Engineer: Which surface of the target, the Pseudomonas regulatory protein Cro, does this antibody Fv cover?

Analyst: A patch formed by the N-terminus, helical residues that are partly hydrophobic and partly basic, and two strands joined by an acidic turn. All structures and outcomes here are computed, with no experiment to confirm them.

Engineer: The target sequence is MERISLSDFVTKIGQARVARALGCKPASIAKALKARRNIEVSVDTDGSCIAQEVRPFPSIAPDDLELQQAKSSSLA

The starting Fv is VH: QVQLVQSGAEVKKPGSSVKVSCKVSGGSIKNVTINWVRQAPGQGLEWMGRINNLLRMTNYAQKFQGRVTITADESTSTAYMELSSLRSEDTAVYYCARRDKKENKEIWGQGTMVTVSS VL: DIQMTQSPSSLSASVGDRVTITCQASQDVSTNVNWYQHKPGKAPNLLISDASSLLTGVPSRFSGSGSGTHFTFTISSLQPEDIATYYCQHDNFLTPPTFGQGTKLEIK

The predicted pose of the binder on its target:
């Protein structure tokens, strides 16, 4: 099994194929990426795959997540 | 029982093309990945390419890019590998193969001998 | 493309011997390595997937190990029917599969 972020997987094979691999609509992939959901995909050699989402506990609002990521980037 | 049955041996002239078929018997190629592998006399195994019918993707080894075309016909449950601009070093046995994940095994065709000679 | 280098290229051993074949990947391939047995006149036979997982029906004398760039394949007690050429292969979804050059195993 090969692990890859949802966004990197879309970059490599395209949104339509990722949606097919995960059994969902392309719009669902687009929504997840826009919401910056932390989704990792485990891909088997035939392209079949399982996706898992990691969510913080307690939850972080989307605006707070964006600020948190911006601070991390400025420190790098 | 799922089996892969390949087309028969062929003798070809340099510069021509060959198209080898691989029929899935006792099953479907829908959502199946078919790999193509060859072995020239006295040489090792060589992966040529694959068709992923789940994702509708093809991938080719760099060595064969531009000369190989892999296709599938779901209505006949048959995959095809076509190799063009044949050379004598393309003389080999050509195999198709698929994984059966539920049975935890890999199923191979019987092989197709292609001889390229003047 | 990832290169897979096997060692040795040929090997002669007696029935009952422990046989070890190694495979080196040109870059980190995690555990995405398969081992094949290929006998003359037959299709290749997948013995081990994902570095160490035996396929259905494969005798327990066959085993594999490794991760990253170094992999081993072992026959714990060689049998006469194990005469074959053995191949390692890197295989995952995003990188083209490649075979090693093979190891020809003969029995003394």
């Amino acid at each position: 099994m090969e692990r890859i972020s949802l966004s990197d997987f879309v970059t490599k094979i395209g949104q339509a194929r990722v949606a097919r691999a995960l059994g969902c609509k392309p719009a669902s992939i687009a929504k997840a990426l826009k919401a910056r959901r932390n989704i990792e995909v485990s891909v088997d050699t035939d392209g079949s795959c399982i996706a898992q989402e990691v969510r913080p506990f307690p939850s972080i609002a989307p605006d707070d997540l964006e600020l948190q990521q911006a601070k991390s980037s400025s420190l790098a | 029982q799922v089996q892969l049955v390949q087309s028969g041996a062929e003798v070809k002239k340099p510069g021509s093309s060959v198209k080898v078929s691989c029929k899935v018997s006792g099953g479907s190629i829908k959502n199946v990945t078919i790999n193509w592998v060859r072995q020239a006399p006295g040489q090792g195994l060589e992966w040529m390419g694959r068709i992923n019918n789940l994702l509708r993707m093809t991938n080719y080894a760099q060595k064969f890019q531009g000369r190989v075309t892999i296709t599938a016909d779901e209505s006949t449950s048959t995959a095809y590998m076509e190799l063009s601009s044949l050379r004598s070093e393309d003389t080999a046995v050509y195999y198709c193969a698929r994984r059966d994940k539920k049975e935890n095994k890999e199923i191979w065709g019987q092989g197709t001998m292609v001889t390229v000679s003047s | 493309d990832i290169q897979m280098t096997q060692s040795p290229s040929s090997l002669s051993a007696s029935v009952g011997d422990r046989v070890t074949i190694t495979c080196q990947a040109s870059q980190d391939v995690s555990t995405n390595v398969n081992w094949y047995q290929h006998k003359p006149g037959k299709a290749p036979n997948l013995l081990i997937s994902d570095a160490s997982s035996l396929l259905t029906g494969v005798p327990s004398r066959f085993s594999g190990s490794g991760s990253g760039t170094h992999f081993t394949f072992t026959i714990s007690s060689l049998q006469p029917e194990d005469i074959a050429t053995y191949y390692c292969q890197h295989d995952n979804f995003l990188t083209p599969p490649t075979f090693g050059q093979g190891t020809k195993l003969e029995i003394k």

I number each chain sequentially, marking heavy-chain residues HC and light-chain residues LC; unmarked residues are the target's. The best design so far is the reference. What do HC T33P and LC L94F do?

Analyst: They give a better predicted binder, which becomes the reference. In CDR-H1, proline packs on D46, which threonine only grazed. In CDR-L3, phenylalanine keeps leucine's contacts with E2 and K12 and adds I4, F9 and V43. The larger ring plausibly fills a hydrophobic patch, though either substitution could contribute.

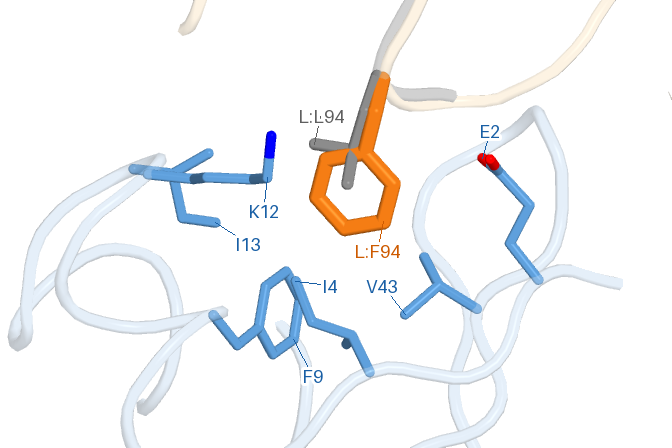
LC L94F beside E2, I4, F9, K12, I13 and V43, with the old side chain gray, the new orange and target residues blue. In every panel, a dashed line is a polar contact in that particular model; the description keeps to bonds found in a majority of the models.

Engineer: What about LC F93Y with LC F94S?

Analyst: That pair is far inferior by the score, and no reliable pose emerges. LC F93, also in CDR-L3, normally lies against F9, I13, V43, T45 and G47. Adding a hydroxyl there while removing the neighboring ring probably undermines this nonpolar contact.

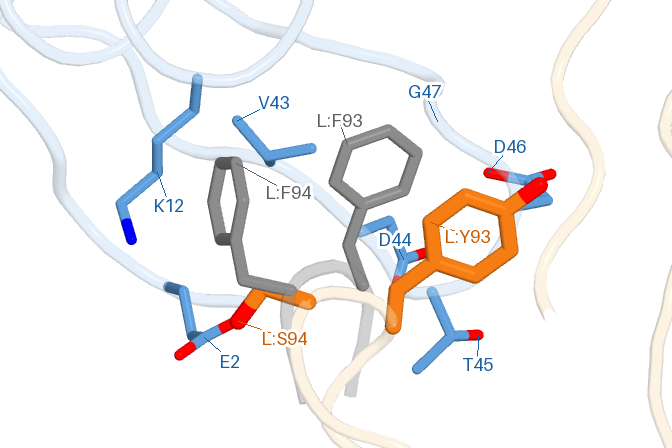
LC F93Y and LC F94S overlaid on the reference pose, near E2, K12 and V43 through G47.

Engineer: And HC L54F with LC N92S?

Analyst: This design is predicted to bind more tightly, and both substitutions carry forward. In CDR-H2, leucine hardly reached R20; phenylalanine packs on it and adds a backbone hydrogen bond, while HC R56 stops packing there. In CDR-L3, serine preserves asparagine's hydrogen bond and packing with E2. The new R20 contact may explain the gain, but it isn't isolated.

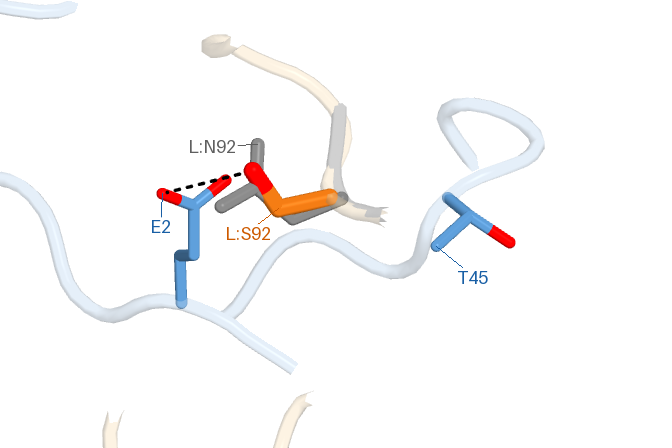
LC N92S beside E2 and T45.

Engineer: Suppose HC F54L comes with LC D91A.

Analyst: Predicted binding is about the same, so the reference stays. Leucine largely lets go of R20, and alanine in CDR-L3 gives up aspartate's packing on T45. Meanwhile HC R56 regains R20 and LC F93 picks up F9, perhaps compensating.

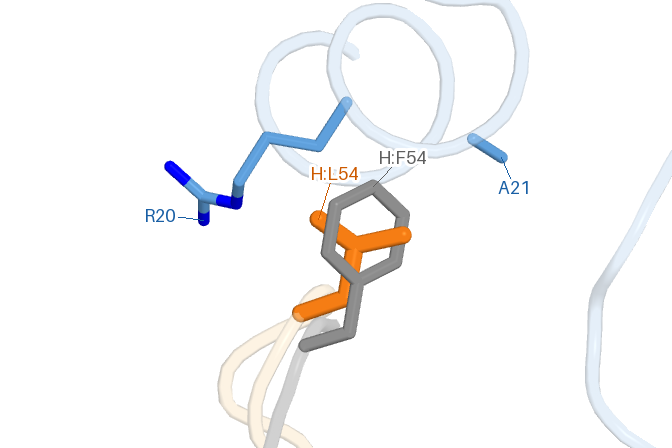
HC F54L beside R20 and A21.

Engineer: And HC F54L with LC F94Y?

Analyst: That is a much poorer predicted binder. Leucine keeps only the backbone bond to R20. Tyrosine loses I4, V43 and the backbone bond to E2, and LC bonds to M1 and E2 vanish nearby. Since HC F54L was tolerated in the previous trial, I suspect the hydroxyl suits this hydrophobic patch badly.

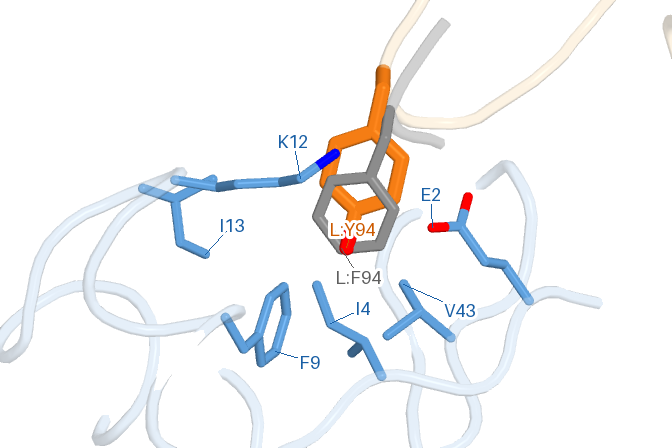
LC F94Y among E2, I4, F9, K12, I13 and V43.

Engineer: How do HC L55G and HC R56L fare?

Analyst: They are predicted to bind far more weakly. Both original CDR-H2 residues hydrogen-bond to R17 through backbone, and HC L55 packs on R20 and A21. Those contacts fade, as does HC N52's bond to the D46 backbone. Removing a positive charge near R20 might seem helpful, but flexible glycine may unsettle the loop.

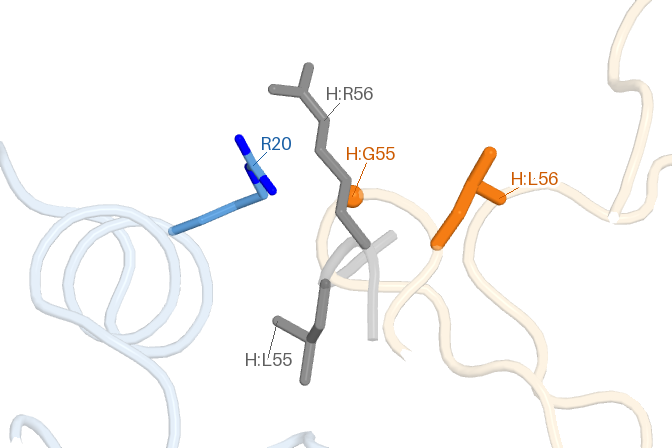
HC L55G and HC R56L near R20, with the reference overlaid on the variant's pose.

Engineer: What of LC F93K with LC F94V?

Analyst: By the score it is far inferior, with no dependable placement on the target. Lysine brings a charge where a ring met I13 and V43, and valine is probably too short to span I4 and F9.

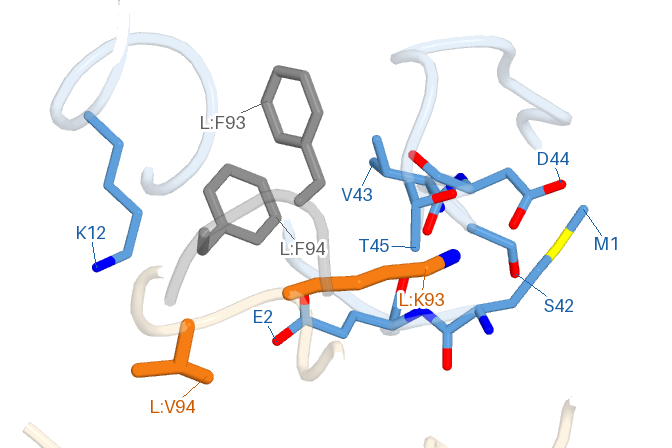
LC F93K and LC F94V overlaid on the reference pose, near M1, E2, K12 and V43 through T45.

Engineer: Take HC F54W and HC K101N.

Analyst: The score is essentially unchanged, and neither is kept. Tryptophan trades R20 for packing on A21, G47 and S48 and a bond to the D46 backbone. In CDR-H3, lysine's salt bridges to D44 and D46 and its bond to S48 give way to asparagine's hydrogen bonds with D44 and T45. Gains may offset losses.

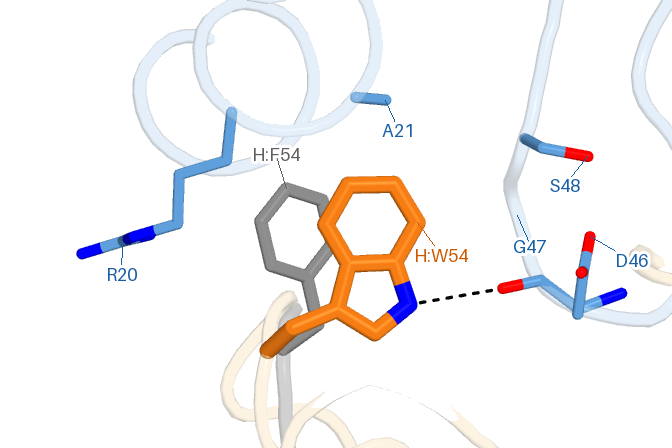
HC F54W beside R20, A21, D46, G47 and S48.

Engineer: What happens with HC L55G and LC F93S?

Analyst: Predicted binding is much weaker, and the complex has no trustworthy pose. Both chains lose a hydrophobic side chain, one from R20 and A21, the other from I13 and V43. These small replacements presumably cannot cover either surface.

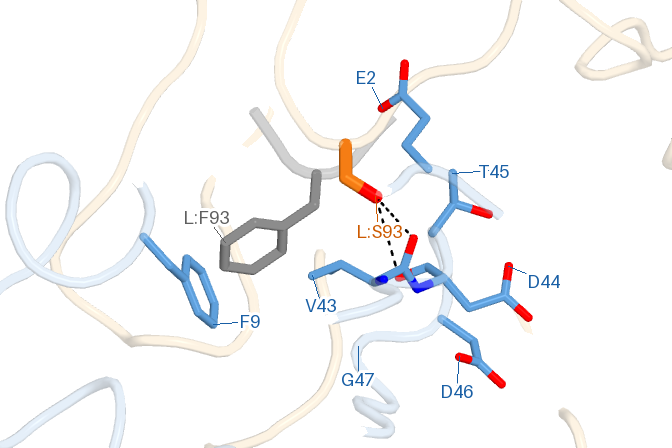
LC F93S near E2, F9 and V43 through G47.

Engineer: And HC P33W with LC N32H?

Analyst: They make a poorer predicted binder. Tryptophan still packs on D46 and adds bonds to the T45 and D46 backbone, but HC N52 loses its own bond there. In CDR-L1, histidine exchanges a bond to the M1 backbone for packing on M1 and E2, and LC S92's bond to E2 disappears. Added bulk seems to displace useful contacts.

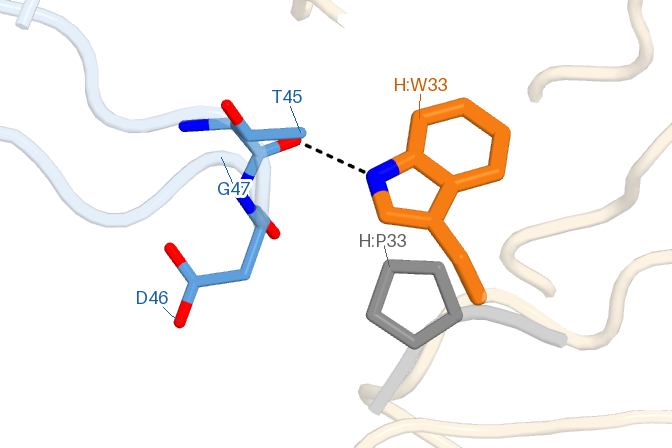
HC P33W beside T45, D46 and G47.

Engineer: How about HC P33V with HC M57E?

Analyst: That combination is inferior by the score. Valine packs on D46 as proline did, and HC F54 gains A21 and G47. But glutamate in CDR-H2 scarcely meets I13 and R17, where methionine packed. Despite arginine's charge, this spot appears to favor nonpolar contact.

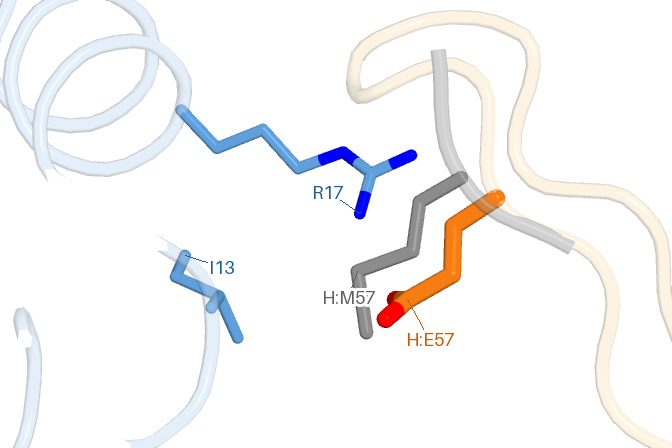
HC M57E near I13 and R17.

Engineer: What do HC R50Y and LC F93H give?

Analyst: A far poorer predicted binder, whose docking is uncertain. HC R50, in CDR-H2, only brushed T45, whereas LC F93 packed broadly. The smaller, more polar histidine is the likelier cause, though tyrosine may contribute.

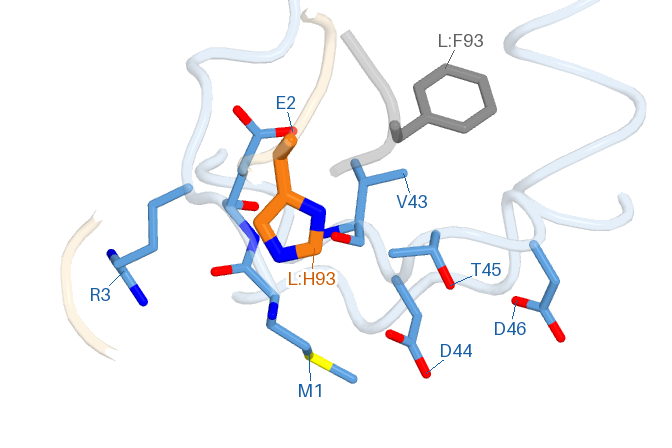
LC F93H overlaid on the reference pose, near M1 through R3 and V43 through D46.

Engineer: And LC F93P with LC F94Y?

Analyst: These are predicted to bind far more weakly, without a convincing pose. Proline removes the ring and the backbone NH, possibly disturbing the bond to E2, while tyrosine again puts a hydroxyl into the hydrophobic patch.

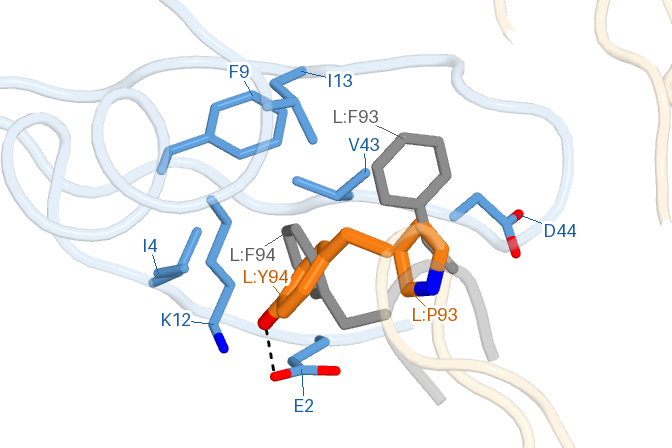
LC F93P and LC F94Y near E2, I4, F9, K12, I13, V43 and D44.

Engineer: What about LC F93L with LC F94H?

Analyst: The variant is far inferior by the score and cannot be positioned with confidence. Leucine stays hydrophobic and histidine aromatic, yet together they apparently cannot replace two phenyl rings against I4, F9, I13 and V43.

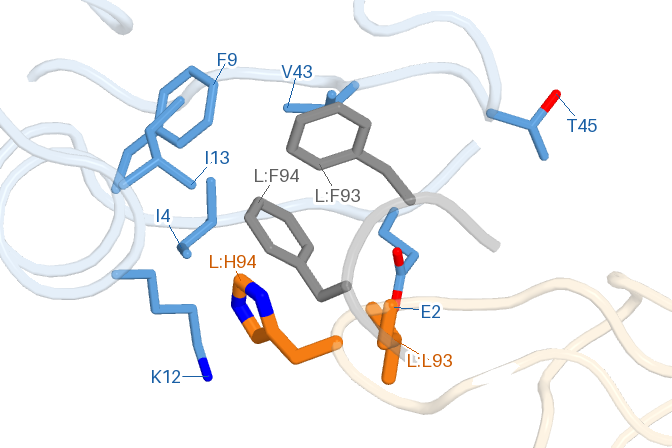
LC F93L and LC F94H overlaid on the reference pose, near E2, I4, F9, K12, I13, V43 and T45.

Engineer: Consider HC F54V and HC M57W.

Analyst: The pair is predicted to bind more weakly. Valine loses most contact with R20. Tryptophan retains methionine's packing on I13 and R17, but HC L55's backbone bond moves from R17 to R20, and LC contacts with M1 and T45 go. The size changes may shift the loop.

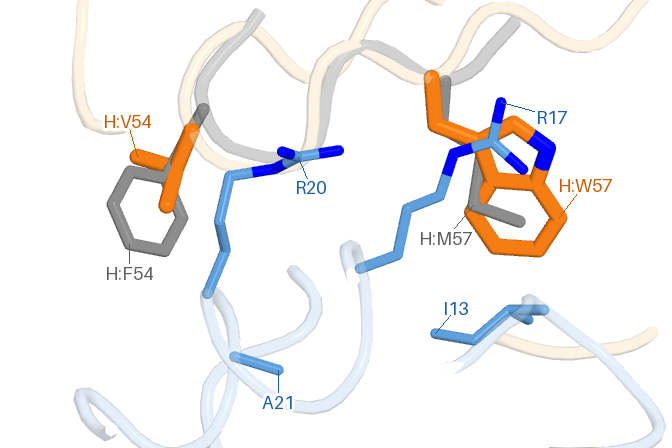
HC M57W and HC F54V beside I13, R17, R20 and A21.

Engineer: And HC P33V with LC D91A?

Analyst: This is a better predicted binder and the new reference. Valine maintains packing on D46, alanine mostly releases T45, HC F54 gains A21 and G47, and HC L55 gains G47. Removing a negative charge near the acidic turn may help. Neither substitution brought a gain with its earlier partner, so I can't credit one alone.

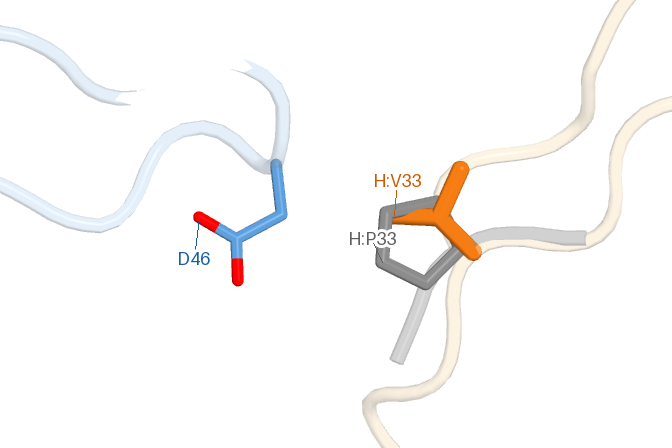
HC P33V beside D46.

Engineer: What follows from HC V33A with HC N52D?

Analyst: A much poorer predicted binder. Alanine no longer holds D46, aspartate in CDR-H2 loses asparagine's bond to the D46 backbone, and HC F54 leaves G47. Aspartate lacks the amide donor and is probably repelled by the acidic turn.

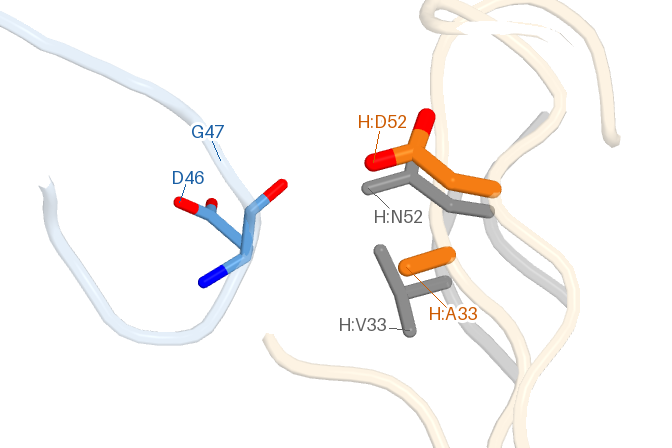
HC N52D and HC V33A near D46 and G47.

Engineer: Which design is best overall?

Analyst: The one carrying HC T33V, HC L54F, LC D91A, LC N92S and LC L94F. It is predicted to bind far more tightly than the start, with a confidently modelled interface.

Its sequence is VH: QVQLVQSGAEVKKPGSSVKVSCKVSGGSIKNVVINWVRQAPGQGLEWMGRINNFLRMTNYAQKFQGRVTITADESTSTAYMELSSLRSEDTAVYYCARRDKKENKEIWGQGTMVTVSS VL: DIQMTQSPSSLSASVGDRVTITCQASQDVSTNVNWYQHKPGKAPNLLISDASSLLTGVPSRFSGSGSGTHFTFTISSLQPEDIATYYCQHASFFTPPTFGQGTKLEIK

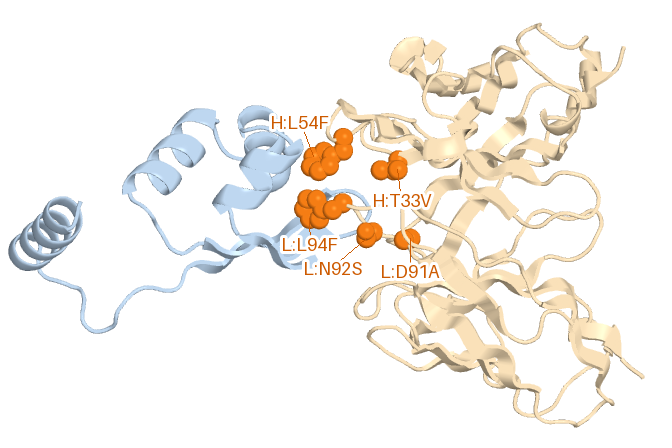
The final complex, target pale blue and binder pale orange, with side chains that differ from the start as orange spheres.

Engineer: So what does this target want from a binder?

Analyst: Substitutions came in pairs, so individual preferences are inferred. The predictions favor phenylalanine at LC 93 and LC 94, covering I4, F9, I13 and V43, with backbone bonds to E2. Small polar side chains at LC 32 and LC 92 hold the N-terminus. Along I13, R17, R20 and A21, they favor an aromatic at HC 54, leucine at HC 55 and methionine at HC 57, with HC R56 bonding to R17.

Around D44 and D46, they favor valine at HC 33, asparagine at HC 52, alanine at LC 91 and a hydrogen-bond donor such as lysine at HC 101. They argue against replacing either CDR-L3 phenylalanine, glycine at HC 55, tryptophan or alanine at HC 33, and acidic side chains at HC 52 or HC 57.